The target is a bacterial antibiotic biosynthesis monooxygenase.

Target sequence: MTIDRGILALLEAKPGKGEELAAFLEQGRALAAAEEGTVTWYAFKVSDTTYGIFDTFANEDGRQAHLTGAIPTALGNVAPDLLATDPDIRPVDVIAVK

Starting minibinder, the first template: NLLEGLKKMLKIFKENVKDPKKAKLGEAFFEVVIEEVEKKGGSDEKKIRRKIEALVEIAKDNLDEEHFEEMKKEFEELFQ

Predicted starting complex, target first:
Amino acid sequence: MTIDRGILALLEAKPGKGEELAAFLEQGRALAAAEEGTVTWYAFKVSDTTYGIFDTFANEDGRQAHLTGAIPTALGNVAPDLLATDPDIRPVDVIAVK
Amino acid sequence: NLLEGLKKMLKIFKENVKDPKKAKLGEAFFEVVIEEVEKKGGSDEKKIRRKIEALVEIAKDNLDEEHFEEMKKEFEELFQ
């Protein structure tokens, strides 16, 4: 299995909503674990209001399934309450994995 | 009957989560899975079961023991 692609998502919380965004990401972990095509999934905090997700896939089917899956859909539903700006979703090619 | 059981699980979660802000977040995940079942009817039973197990994990982290046991009972009845 070659891990050769991923998604970097950057999420900016509204002032005072960082902890709620972190809780959303923590709950989302369970759904990520249920995604057969998602090889790795990391949710991370950069600052009080800047968070992100980095996840990886072995093929395009897995990446597309994730992009249309429960996490981005639920994020869209809570975004008006939690996010200051639209999510910054960046498909990436994975150059190296250890 | 899968849909009816999922809606019961959502009701238990929604009414009993200790932190109302976290309740709203978890409801979003429940509603996404429920909508998937409504559209697909649970035709990929293994995939949908894994997603429902994920909802149970969210409930475990957010419900007291009494209400989590109630949630688990509903989950176990879904796949009999």

All structures and effects on binding here are computed, with each interface judged by prediction rather than measurement.

Q: The binder's Gly26 makes a backbone hydrogen bond to the target's Gln27. What does G26A do?

A: Predicted binding is essentially unchanged, so the template stays. Alanine keeps the bond, which needs no side chain. Elsewhere, binder Ile58 gains contact with target Ala30, while binder Lys21 leaves target Glu20.

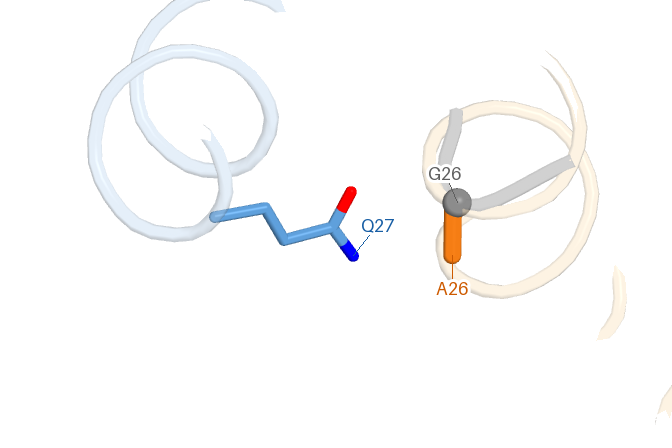
G26A beside Gln27, with the old side chain gray, the new one orange and target residues blue. These views use one predicted model apiece and draw its polar contacts as dashes; the text goes by what most predictions agree on, which may be fewer bonds.

Q: Binder Val32 rests against target Ala70, Thr73 and Ala74, while Lys51 meets target Leu31 and Phe68 has no steady partner. How does V32I+K51I+F68Y fare?

A: This mutant is predicted to bind far more weakly and is dropped. It cannot be placed reliably on the target. Extra bulk at position 32 may crowd the helix opposite, but the edits cannot be separated here.

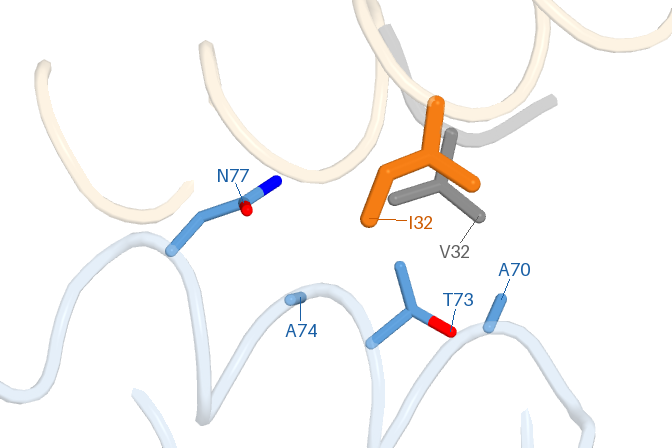
V32I with target Ala70, Thr73, Ala74 and Asn77.

Q: What about A28G+A54F+E57M? Binder Ala28 grazes target Ala74 and Val78, Ala54 lies against Ala30 and Leu31, and Glu57 touches Ala30 while forming a salt bridge with Arg29.

A: The edits are predicted to diminish binding sharply and are discarded. No dependable complex emerges. Possible causes include a large ring in a tight spot, a lost charge pair and a helix loosened by glycine.

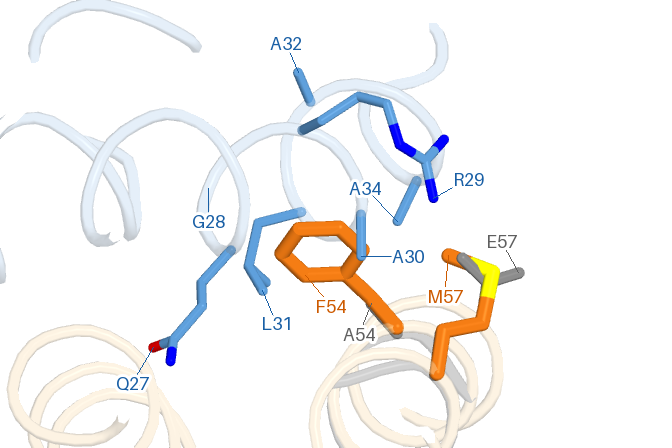
A54F and E57M laid onto the template's pose, near target Arg29, Ala30 and Leu31.

Q: What happens when V32A trims the binder side chain facing target Ala70, Thr73 and Ala74?

A: Binding is predicted to hold steady, and the template keeps valine. Alanine reaches the same residues, and binder Ala28 settles against target Ala74, though Lys21 loses target Glu20. A small side chain seems sufficient here.

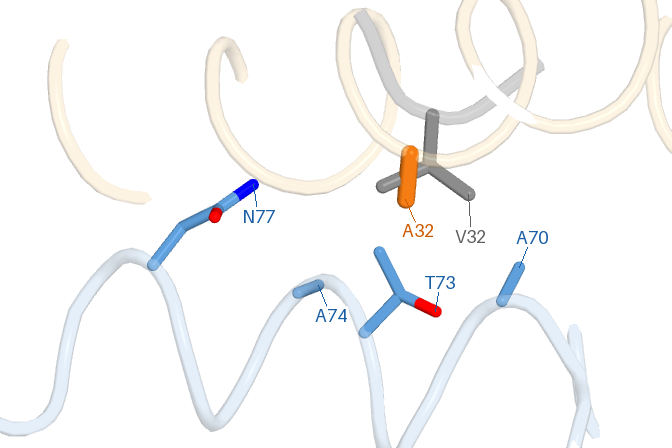
V32A facing target Ala70, Thr73, Ala74 and Asn77.

Q: Binder Phe29 nestles among target Phe24, Gln27, Gly28, Leu31, Ile71 and Ala74. What is the effect of F29L?

A: The mutant is predicted to bind more weakly and is set aside. Leucine no longer reaches Gly28 or Ile71, so in this template it probably fills the largely hydrophobic hollow less completely.

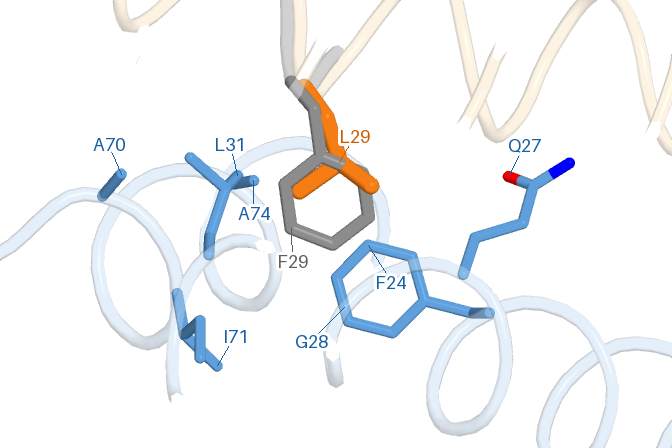
F29L among target Phe24, Gln27, Gly28, Leu31, Ile71 and Ala74.

Q: Binder Asn62 only brushes target Gln27. What comes of N62Q?

A: No real change in binding is predicted, and asparagine stays. The longer amide remains at the fringe of Gln27, apparently adding nothing. Binder Lys21 again slips off target Glu20.

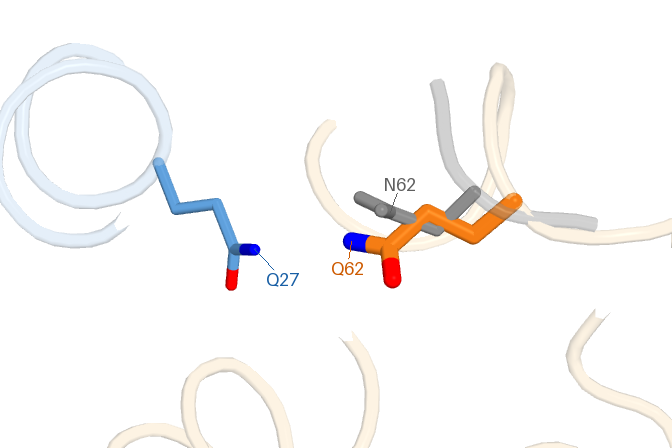
N62Q near target Gln27.

Q: Binder Arg50 touches target Ala34 and pairs with Glu36, Leu55 skims Leu31, and Glu57 pairs with Arg29. What does R50N+L55E+E57T do?

A: Predicted binding falls steeply, so the template stands. The mutant has no trustworthy position on the target. Removing both salt bridges and putting a charge near the greasy Leu31 could each contribute.

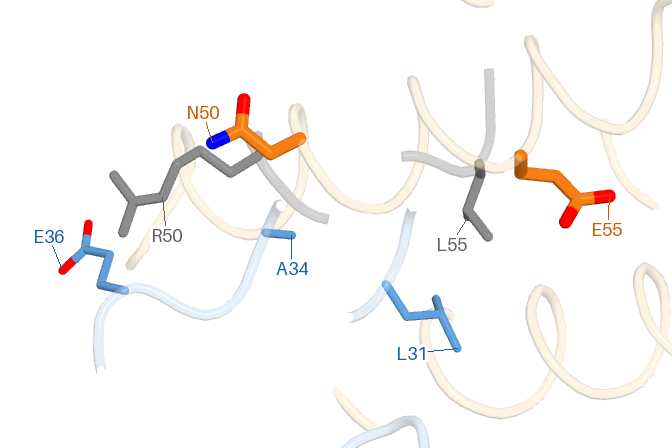
R50N and L55E with target Leu31, Ala34 and Glu36.

Q: Consider E57W, which replaces the binder glutamate that contacts target Arg29 and Ala30. What follows?

A: It is predicted to diminish binding and is not kept. Tryptophan loses the salt bridge and hardly reaches Ala30, suggesting that charge matters more here than hydrophobic area.

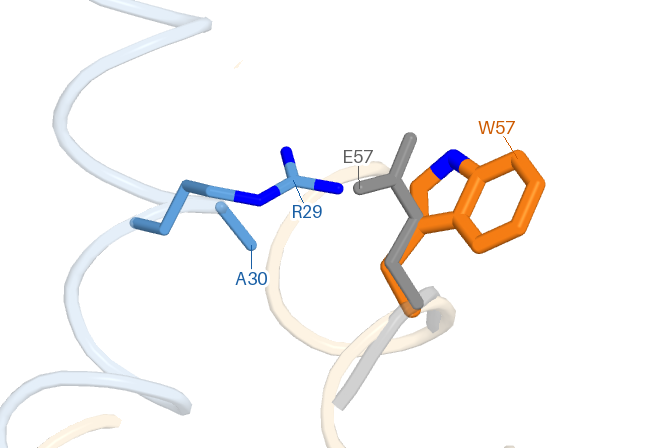
E57W beside target Arg29 and Ala30.

Q: Binder Ile58 leans on target Gln27. How does I58H compare with the template?

A: Much weaker binding is predicted, and isoleucine stays. No reliable arrangement remains to inspect, but a flat, polar ring may fit poorly where a branched hydrocarbon lay against the target's helix.

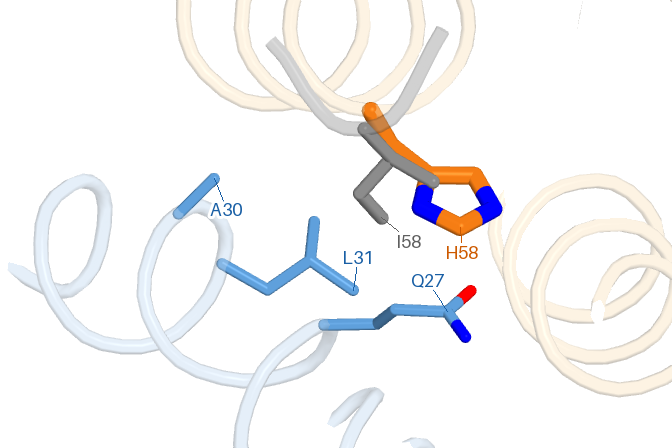
I58H with target Gln27, Ala30 and Leu31.

Q: Binder Lys51 lies along target Leu31. What does K51Y change?

A: The mutant is predicted to bind more weakly and is left behind. Tyrosine keeps Leu31 and adds Ala34, whose backbone also gains a hydrogen bond from binder Arg50. These added contacts do not explain the decline.

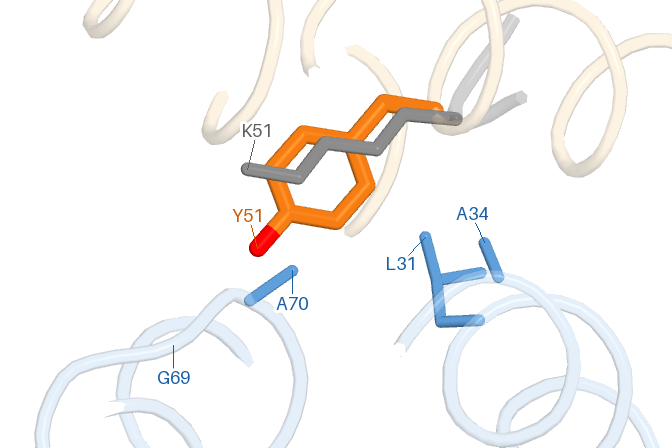
K51Y near target Leu31, Ala34, Gly69 and Ala70.

Q: Binder Lys21 touches target Glu20, Phe29 occupies the hollow between Phe24 and Ala74, and Arg50 pairs with Glu36. What is expected of K21E+F29M+R50M?

A: Together they are predicted to diminish binding greatly, and none is kept. The binder's placement becomes uncertain. Losing positive charges beside target glutamates may hurt, as may exchanging a rigid ring for flexible methionine.

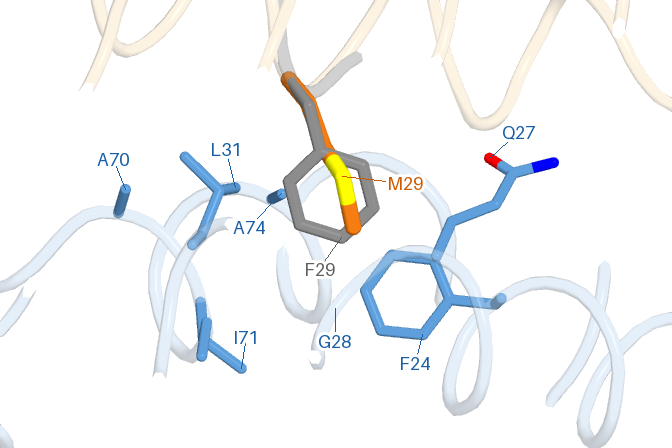
F29M among target Phe24, Gln27, Leu31, Ile71 and Ala74.

Q: How does R50F fare, given that binder Arg50 contacts target Ala34 and forms a salt bridge with Glu36?

A: Binding is predicted to weaken, so arginine remains. Phenylalanine touches both residues but cannot pair with the carboxylate, which is the likely cost.

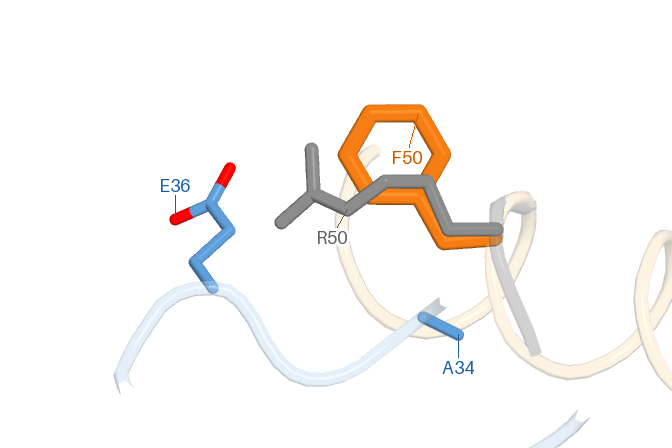
R50F with target Ala34 and Glu36.

Q: Binder Leu25 sits against target Ala23 and Phe24. What does L25P do?

A: It is predicted to boost binding, and this mutant becomes the template. Proline keeps those contacts and adds target Glu20, while binder Lys21 lets go of it. Proline often disrupts helices but can suit their first turn; here, early in the binder's second helix, its compact ring may allow a closer fit.

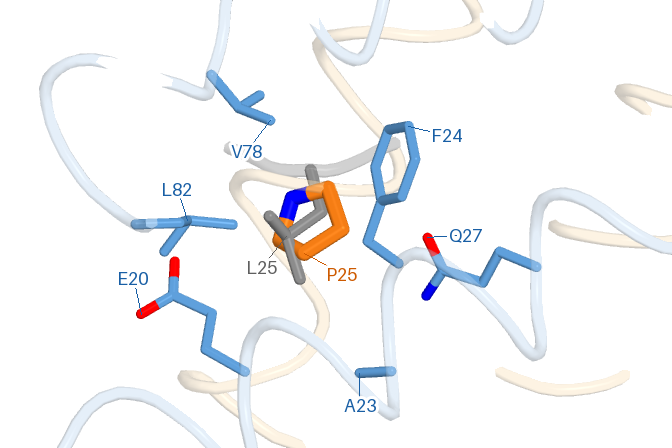
L25P near target Glu20, Ala23, Phe24 and Gln27.

Q: The backbone of binder Lys22 bonds to target Gln27, Ala28 grazes Ala74 and Val78, and Phe29 fills the hollow beside Leu31. What about K22P+A28F+F29L?

A: The mutant is predicted to bind far more weakly, so the template keeps only L25P. No convincing complex forms. Another proline could disturb the backbone near Gln27, or a ring at 28 could crowd the target.

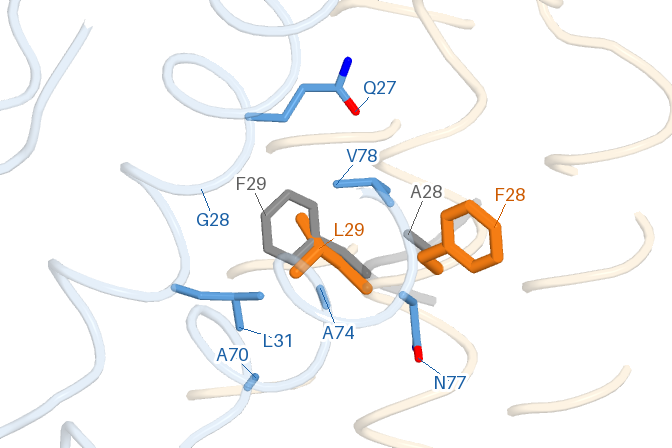
F29L and A28F with target Gln27, Leu31, Ala74 and Val78.

Q: Binder Lys22 bonds to target Gln27 through its backbone, Phe29 sits in the hollow, and Glu69 has no steady target contact. How does K22R+F29L+E69Q fare?

A: This mutant is predicted to bind more tightly, and all its edits join L25P in the template. Arg22 keeps the backbone bond, lies against target Ala23 and Gln27, and forms a salt bridge with Glu26. Leu29 retains the ring's partners except Ile71, and Gln69 stays clear of the target.

Binder Lys21 now meets target Glu19, and binder Asn62 gains a hydrogen bond to Gln27 as Gly26 loses its own. Arginine's new contacts are a plausible cause, since F29L alone hurt the starting design, but no mutant isolates K22R.

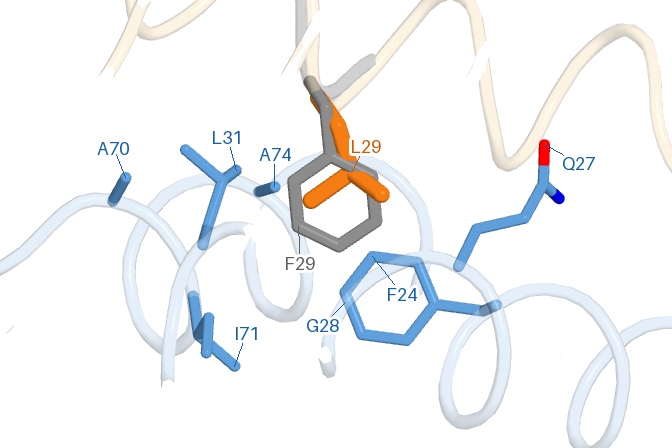
F29L with target Phe24, Gln27, Gly28, Leu31 and Ala74.

Q: In this template, binder Val32 still faces target Ala70, Thr73 and Ala74. What does V32I do alone?

A: A large loss of binding is predicted, and valine stays. Isoleucine touches the same residues, so the contacts offer no explanation. Since alanine was tolerated and both isoleucine mutants fared badly, space is probably limited.

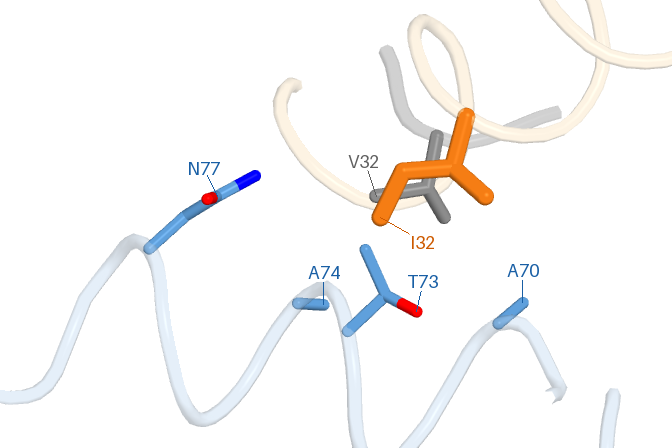
V32I against target Ala70, Thr73, Ala74 and Asn77.

Q: Binder Ala28 skims target Ala74 and Val78, Lys51 rests on Leu31, and Asn62 hydrogen-bonds to Gln27. What results from A28L+K51Y+N62T?

A: The combination is predicted to diminish binding severely and is dropped. Leu28 reaches Val78, Tyr51 trades Leu31 for Ala34 and Ala70, and Thr62 loses the hydrogen bond. Binder Arg50 gains target Ala34, but Arg22 loses Ala23, and Leu29 loses Gly28 and Ala74. The bulkier side chains may lever the binder out of place, though no single edit can be blamed.

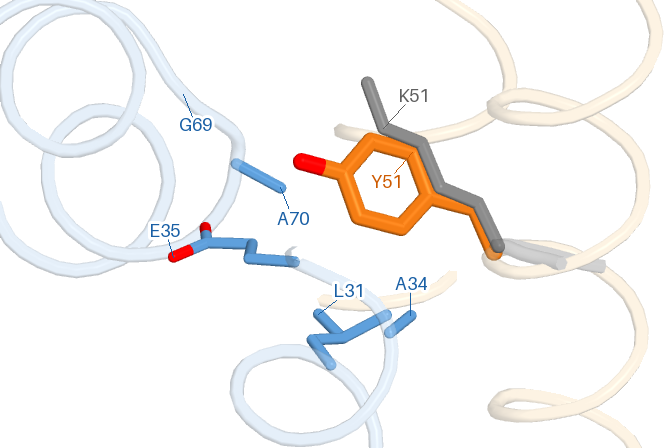
K51Y near target Leu31, Ala34, Glu35 and Ala70.

Q: Binder Glu77 makes no steady contact with the target. What does E77K do?

A: Predicted binding stays about level, and the edit is not adopted. Lysine also finds no partner, which probably explains why reversing the charge matters little. Binder Leu29 loses contact with target Ala74.

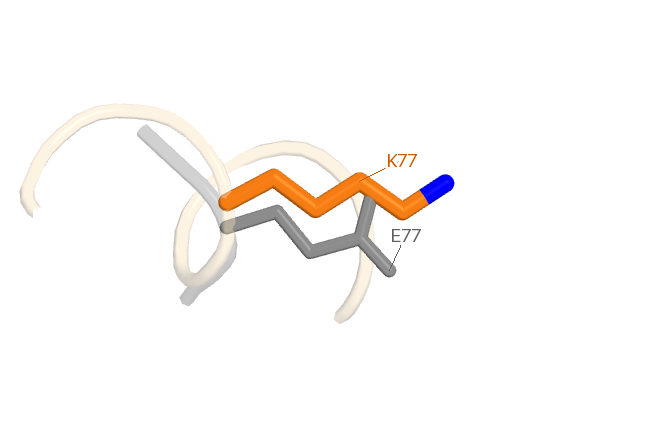
E77K, with no target residue close enough to be drawn.

The best design overall carries K22R+L25P+F29L+E69Q. It has a confidently modelled interface and is predicted to bind far more tightly than the starting design.

Final sequence: NLLEGLKKMLKIFKENVKDPKRAKPGEALFEVVIEEVEKKGGSDEKKIRRKIEALVEIAKDNLDEEHFQEMKKEFEELFQ

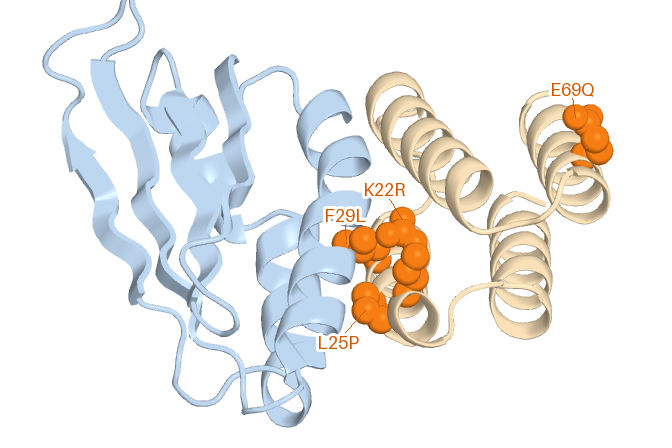
The final complex, with the target pale blue, the binder pale orange and side chains that differ from the start as orange spheres.

Against this target, the predictions favor a closely fitted hydrophobic core from the binder's second and third helices. Proline suits position 25, against target Ala23 and Phe24. Position 29 needs a sizeable hydrophobic side chain beside target Phe24 and Leu31: phenylalanine did better in the starting design, while leucine serves in the final combination. Binder position 32 should stay valine or alanine, and 58 favors isoleucine over histidine. Small residues look safest at 28 and 54, although larger ones were tried only alongside other edits.

Around that core, the predictions favor matched charges: binder Arg50 with target Glu36, binder Glu57 with target Arg29 and, less certainly, binder Arg22 with target Glu26. Target Gln27 takes hydrogen bonds from the backbone of binder Arg22 and from Asn62. Binder Asp61 remains close to the like charge of target Glu26, an untested feature. The modelled results argue against swapping the charged binder residues at 50, 51 or 57 for aromatic rings, and against adding bulk opposite target Ala70, Thr73 and Ala74.